# Mutating an antibody Fv against the ANKHD1 KH domain

The target was the KH domain of human ankyrin repeat and KH domain-containing protein 1 (ANKHD1).

Target sequence: RRSKKLSVPASVVSRIMGRGGCNITAIQDVTGAHIDVDKQKDKNGERMITIRGGTESTRYAVQLI

Starting Fv, with heavy chain (HC) and light chain (LC) each numbered sequentially: VH: EVQLVESGGGLIQPGGSLRLSCSASEFTFSKSSLTWVRQAPGKGLEWVSIILGSIIKNYADSVKGRFSISRDDSRNTLYLQMNSLRAEDTAVYYCARVRFGSRRGDPSAKMDIWGQGTMVTVSS VL: QSALTQPPSASGSPGQSVTISCTGTRSDVGRLTGFSWYQQHPGKAPKLIISEDSKRPSGVPARFSGSKSGNRASLTVSGLQTEDEADYYCSSQRLFSPAIVFGTGTKVTVL

Co-folded model of the target and the binder:
Amino acid sequence: RRSKKLSVPASVVSRIMGRGGCNITAIQDVTGAHIDVDKQKDKNGERMITIRGGTESTRYAVQLI
Amino acid sequence: EVQLVESGGGLIQPGGSLRLSCSASEFTFSKSSLTWVRQAPGKGLEWVSIILGSIIKNYADSVKGRFSISRDDSRNTLYLQMNSLRAEDTAVYYCARVRFGSRRGDPSAKMDIWGQGTMVTVSS
Amino acid sequence: QSALTQPPSASGSPGQSVTISCTGTRSDVGRLTGFSWYQQHPGKAPKLIISEDSKRPSGVPARFSGSKSGNRASLTVSGLQTEDEADYYCSSQRLFSPAIVFGTGTKVTVL
């Protein structure tokens, strides 16, 4: 089991989510990983993305992001 | 009645270029993942390219560097730009909608809607 | 990038059962997603008949069934009818790659 956290700009979050969540859903579907996006920004205006799953699923999800 | 309709096929000389289009109706195109699959005359199905959502693209090794998949959600249209065409690219080209079945940790792709195909012939 | 292996043909009389195998390479063991199956009549587009190894979409007759063991999937057509005469393709996806692979195809003939 692995958890990976990424801090990204809000514009990147929008691109990763996609219209109606289409992109994040596709990433989860193809990788088998679960991706959670924090609603709150950090002090730099960035948002935290948490990726959970097996080692290879998590690595693949990070690669697709 | 949900439909995908391919167009843009034709006769082209080796080294030429074509752009295929796949028009969608009656489903939420912007939320769909899409693929191109080809079938040479008398042969089996061969996967060509896939676009998952709007940002994830991949290609069969036989077409990497020559073909490019894209979409225009405002026109409900999927494209396949085919450059540097070769005789072995001769085939009927289908577009299809890709859905994923949910097995826990085991994603499974399925192509549940197919177009009727457009023929590309590459011959001198 | 290798195709999944299917027998080139299979046949049966009306009312009998036909089973088609679909096998990945040894390197595919544990590295393929669930299997789907497609029926293609001459001159027509493929049609999905099984997904997720054994799931039938709405409108597909119950005489079509699928199963999987390891890197090998099977499609069984029971109660064979003349309209089942077609080409059949399996498909899967290699894990950790957005790449689809098809089987080599099986022509089913109804005798």

Every structure and binding outcome described here was predicted by computer, and none came from an assay.

Mutant 1. We begin with LC S97A, which was predicted to be harmless. This CDR-L3 serine hydrogen-bonded to target Y60 through its backbone, so alanine could keep the bond without a hydroxyl. Next door, LC P98 lost its contact with Y60 at no evident cost. The starting design remained the parent sequence.

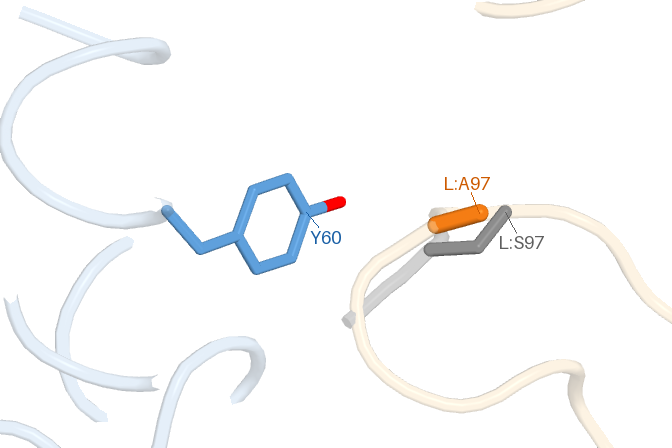
LC S97A beside target Y60, with the old side chain in gray, the new one in orange and the target residue in blue. These views use one predicted model apiece and draw its polar contacts as dashes; the text counts only contacts that most of the models share.

Mutant 2. With LC G30V, in CDR-L1, predicted binding was unchanged. Neither glycine nor valine made lasting contact with the target, so the added hydrophobic group presumably had nothing to rest against. The mutation was set aside.

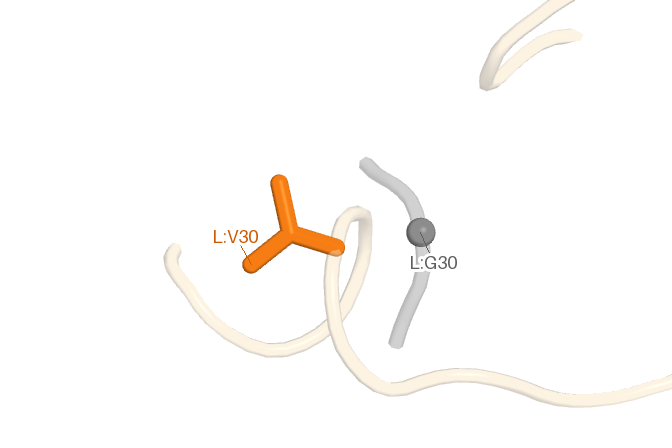
LC G30V, with no target residue near enough to be drawn.

Mutant 3. HC S54H and LC Q93L together had a neutral predicted effect, and neither was kept. In CDR-H2, histidine preserved the backbone hydrogen bond to target N23 but lost the one from the serine hydroxyl. In CDR-L3, leucine only grazed target V30, as glutamine had.

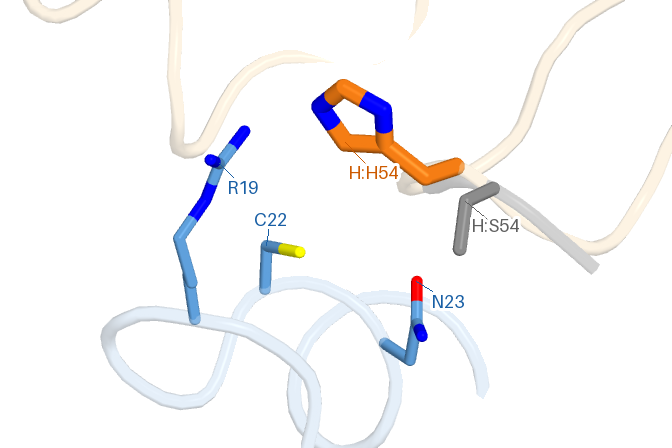
HC S54H with target R19, C22 and N23.

Mutant 4. HC G53P was predicted to be harmful. This CDR-H2 glycine lay lightly against target C22, N23 and A26, all helical residues. The mutant could not be placed reliably on the target, so we can only infer that proline crowded the helix or restricted the loop's backbone.

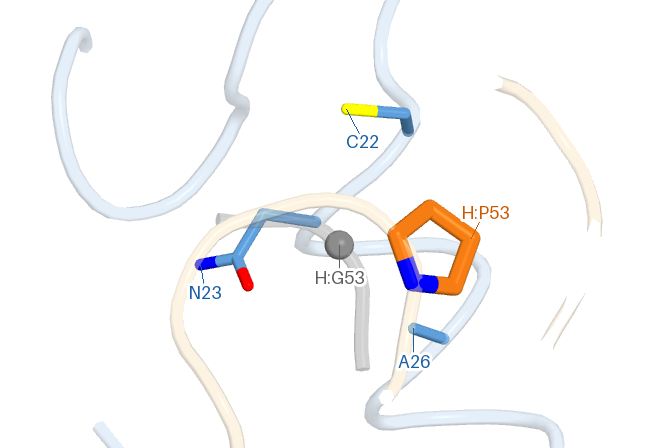
HC G53P with target C22, N23 and A26.

Mutant 5. Pairing HC S30Q with HC P107Y left predicted binding about where it was. HC position 30 just brushed target C22 either way. In CDR-H3, proline had rested on target V30, whereas tyrosine lay against target T31 and G32 and hydrogen-bonded to S57 and the T31 backbone. HC F100 also picked up V30. Notice that these new contacts brought no net gain, and the parent sequence stood.

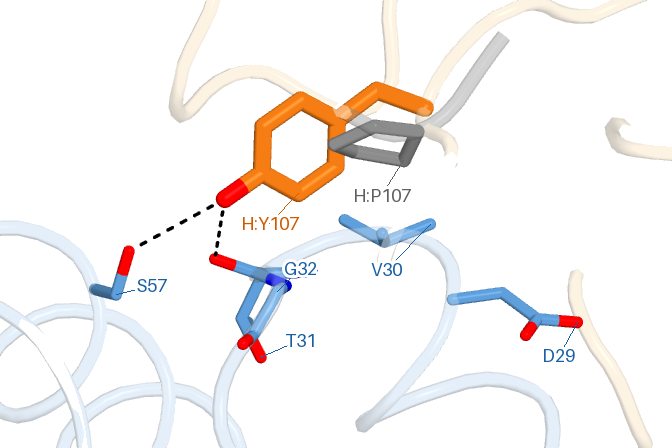
HC P107Y with target D29, V30, T31, G32 and S57.

Mutant 6. For HC I55N, the predicted effect was negative. The CDR-H2 isoleucine had packed against target R15 and N23, and asparagine gave no dependable model of the complex. Even polar residues offer carbon surface for packing, which a hydrophobic side chain probably covered better than an amide.

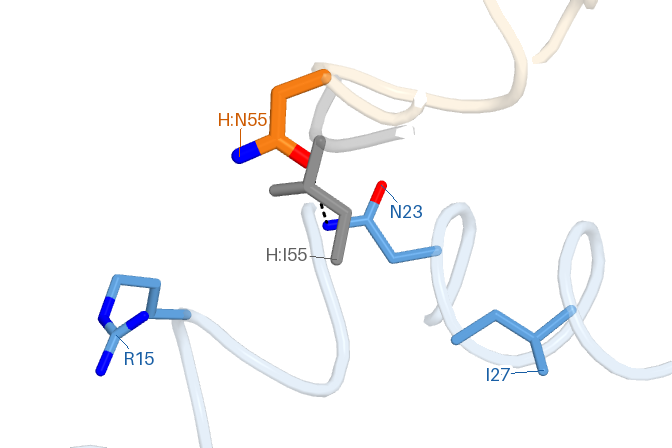
HC I55N with target R15, N23 and I27.

Mutant 7. LC S97I was predicted to be harmless and was not carried forward. The backbone hydrogen bond to target Y60 survived again. Serine, alanine and isoleucine all fared alike, suggesting that the side chain here mattered little.

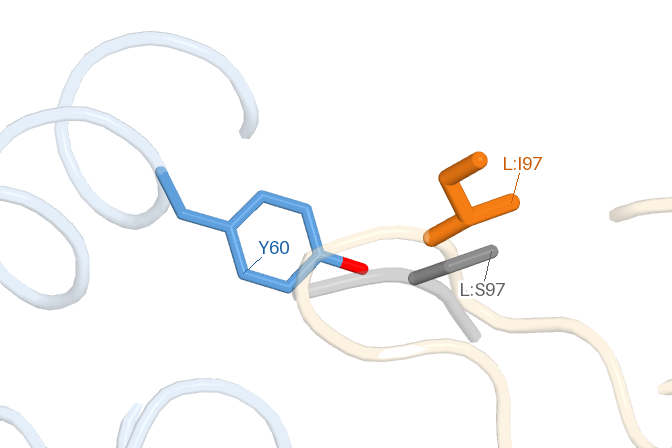
LC S97I beside target Y60.

Mutant 8. HC S33D, in CDR-H1, made no real difference to predicted binding. Serine had skimmed target A26, while aspartate brought a negative charge near target D29. Like charges repel, but no net penalty showed. The parent sequence kept its serine.

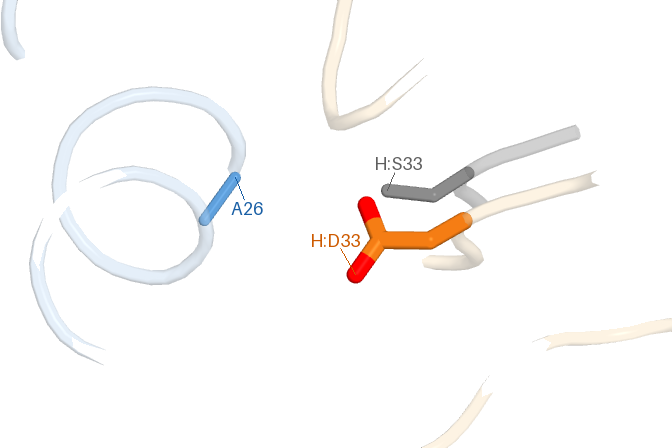
HC S33D beside target A26.

Mutant 9. With HC S33N, predicted binding was improved. Asparagine touched target A26 as lightly as serine had, so the contacts did not explain the gain. It may have offered some benefit of aspartate's shape without the charge near target D29. This mutant became the parent sequence.

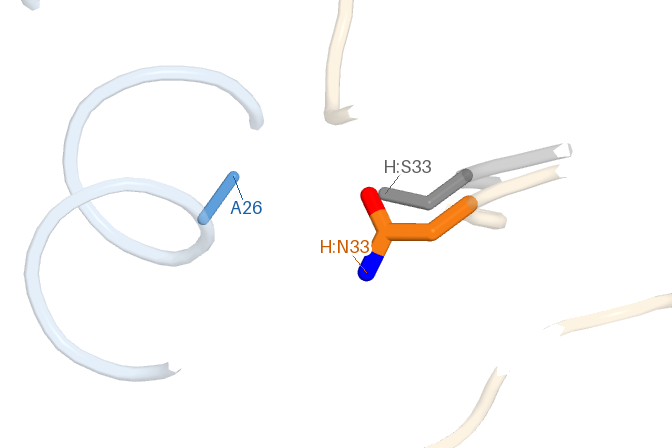
HC S33N beside target A26.

Mutant 10. HC I56S reduced predicted binding. This CDR-H2 isoleucine had sat on target A26, I27 and L64, a hydrophobic patch of helical residues. Serine, small and polar, scarcely reached L64. Although HC I55 gained contact with I27, that apparently did not make up for the lost packing.

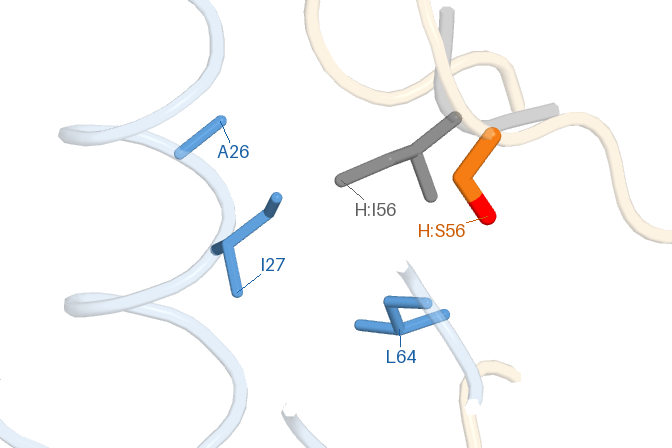
HC I56S with target A26, I27 and L64.

Mutant 11. The predicted effect of HC G53M was negative. Methionine packed against target C22, N23 and A26, which glycine had only grazed, and HC I55 reached target I27. The contacts alone therefore did not account for the loss. Perhaps fitting a side chain here strained the loop or its approach to the helix.

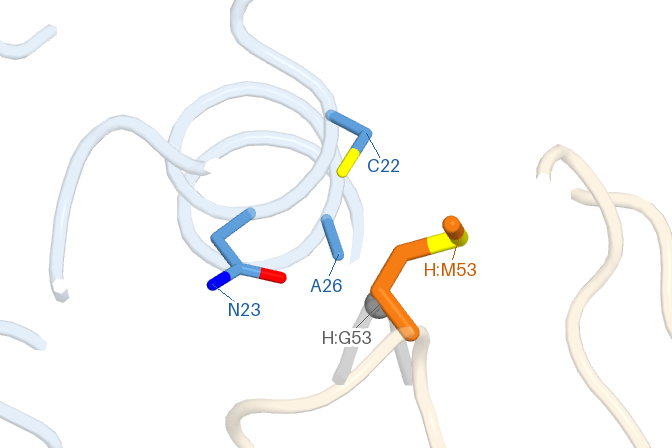
HC G53M with target C22, N23 and A26.

Mutant 12. HC I56P was predicted to be very harmful, and no trustworthy bound arrangement emerged. Proline probably gave up isoleucine's packing on target A26, I27 and L64. Its ring may also have distorted CDR-H2, which would explain why it fared worse than serine.

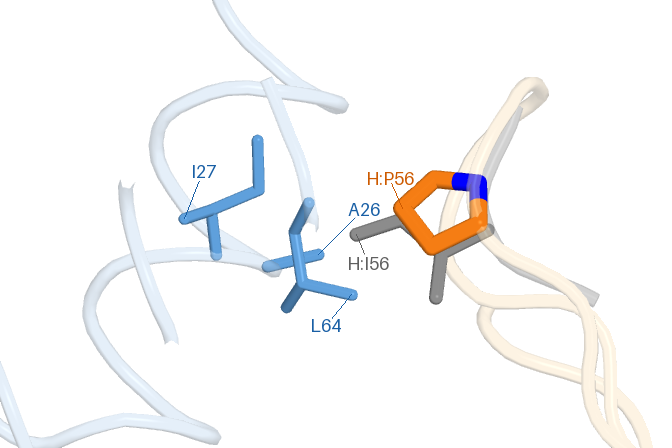
HC I56P with target A26, I27 and L64.

Mutant 13. When HC R104E was combined with LC F96K, predicted binding was unchanged. In CDR-H3, glutamate lost arginine's hydrogen bond to target H34. In CDR-L3, phenylalanine had covered target E56, S57 and Y60, while lysine merely brushed Y60 and Q63. Gains elsewhere may have compensated: HC P107 settled against target T31 and G32, and LC Q93 hydrogen-bonded to the target V30 backbone. Neither mutation was retained.

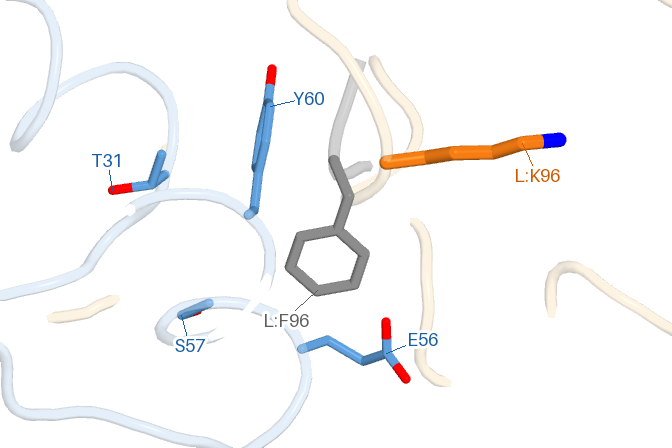
LC F96K with target T31, E56, S57 and Y60.

Mutant 14. HC G53D sharply reduced predicted binding, leaving the antibody's placement uncertain. Where glycine had approached target C22, N23 and A26, aspartate likely added both crowding and a charge that was costly to remove from water.

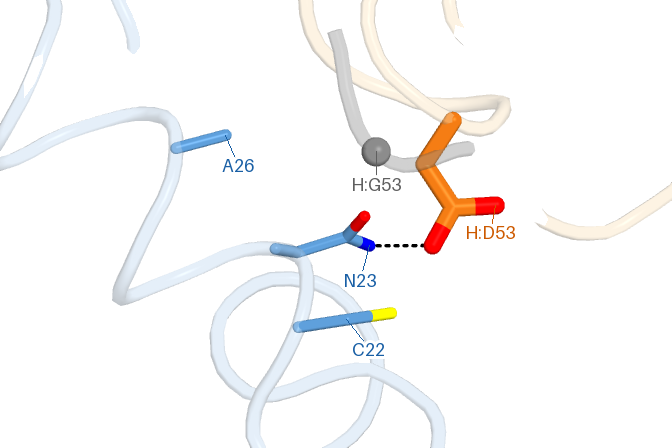
HC G53D with target C22, N23 and A26.

Mutant 15. HC I55N came up again, now on the parent sequence carrying HC N33, and its predicted effect was strongly negative. Here isoleucine had packed against target N23, and once more the mutant complex could not be modelled with confidence. A loss in both backgrounds supported the case for a hydrophobic side chain.

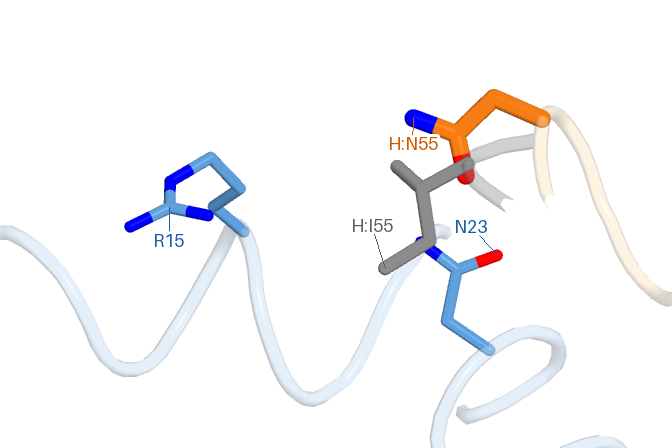
HC I55N with target R15 and N23.

Mutant 16. With HC G53K, predicted binding was greatly reduced, and no reliable complex was found. Rigid, hydrophobic, acidic and basic replacements had now all done worse than glycine beside target C22, N23 and A26. The simplest reading was that this spot accommodated side chains poorly, and charged ones least of all.

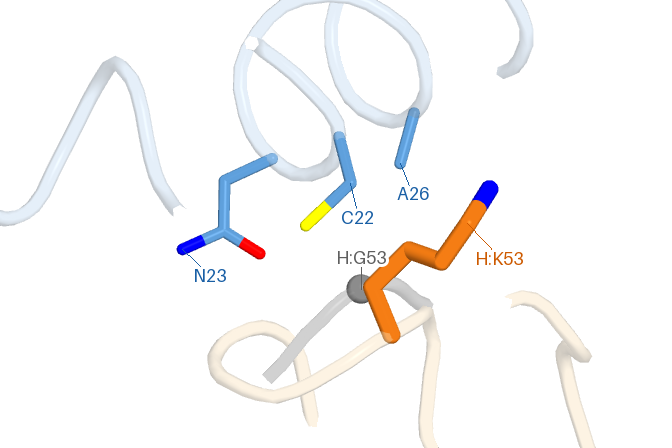
HC G53K with target C22, N23 and A26.

Mutant 17. HC S54T together with HC P107Q was predicted to be helpful. Threonine, which shares serine's hydroxyl, kept the backbone and side-chain hydrogen bonds to target N23. Glutamine extended proline's packing from target V30 to T31 and G32, and its amide hydrogen-bonded to the backbone of V30 and T31. The visible change was in CDR-H3, but neither mutation was tried alone, so we cannot divide the credit. Both entered the parent sequence.

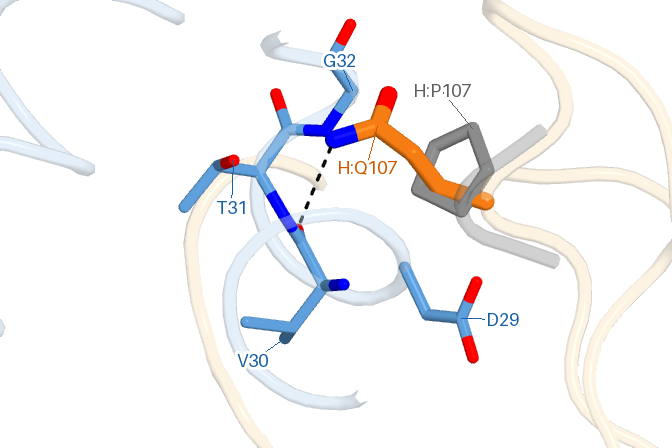
HC P107Q with target D29, V30, T31 and G32.

Mutant 18. LC Q93R had a positive predicted effect and was kept. In this parent sequence, glutamine had no persistent target contact. The longer arginine packed against target V30 and hydrogen-bonded to its backbone, and its charge may also have suited nearby target D29. Meanwhile, HC Q107 lost its hydrogen bonds to V30 and T31, so the gain came with a trade.

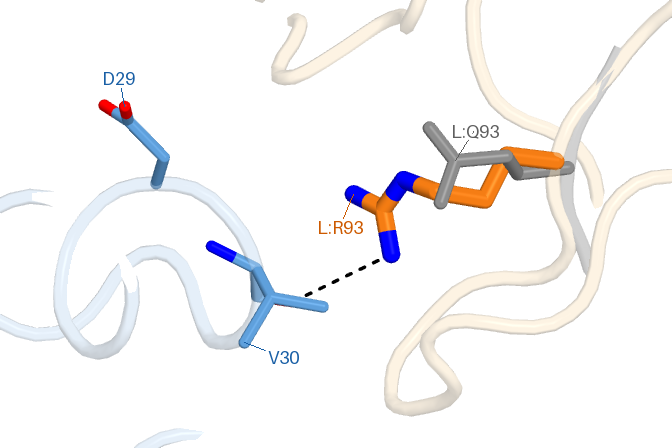
LC Q93R with target D29 and V30.

That last mutant was the best design overall, carrying HC S33N, HC S54T, HC P107Q and LC Q93R. Its predicted binding was greatly improved over the start, and its interface was modelled with confidence.

Final sequence: VH: EVQLVESGGGLIQPGGSLRLSCSASEFTFSKSNLTWVRQAPGKGLEWVSIILGTIIKNYADSVKGRFSISRDDSRNTLYLQMNSLRAEDTAVYYCARVRFGSRRGDQSAKMDIWGQGTMVTVSS VL: QSALTQPPSASGSPGQSVTISCTGTRSDVGRLTGFSWYQQHPGKAPKLIISEDSKRPSGVPARFSGSKSGNRASLTVSGLQTEDEADYYCSSRRLFSPAIVFGTGTKVTVL

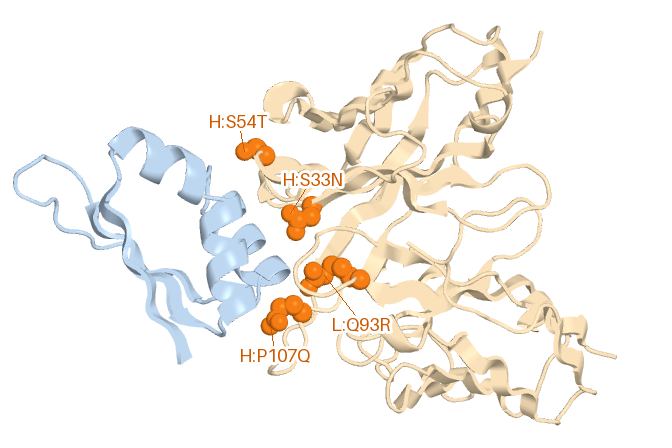
The whole final complex, with the target in pale blue, the binder in pale orange and side chains that differ from the start as orange spheres.

So what did this target want from a binder? The predictions favored a close-fitting CDR-H2: glycine at HC 53, hydrophobic isoleucine at HC 55 against target N23, and another at HC 56 on target A26, I27 and L64. At HC 54, a small hydroxyl-bearing residue preserved the side-chain hydrogen bond to N23, although histidine was tolerated in a double mutant.

Around target D29 to G32, the predictions favored long hydrogen-bond donors: arginine at LC 93 and, in company with HC T54, glutamine at HC 107. HC L52 and HC F100 supplied hydrophobic packing on target V30, but were never mutated. Neutral asparagine was preferred at HC 33, for unclear reasons. Near target Y60 the interface seemed more forgiving, since LC 97 accepted varied side chains and LC F96 was replaceable in a double mutant.

The changes to avoid, by these predictions, were replacing the glycine at HC 53, especially with a charged residue, putting small polar residues at HC 55 or 56, and placing proline at HC 56. Extra contacts alone were no guarantee of better predicted binding.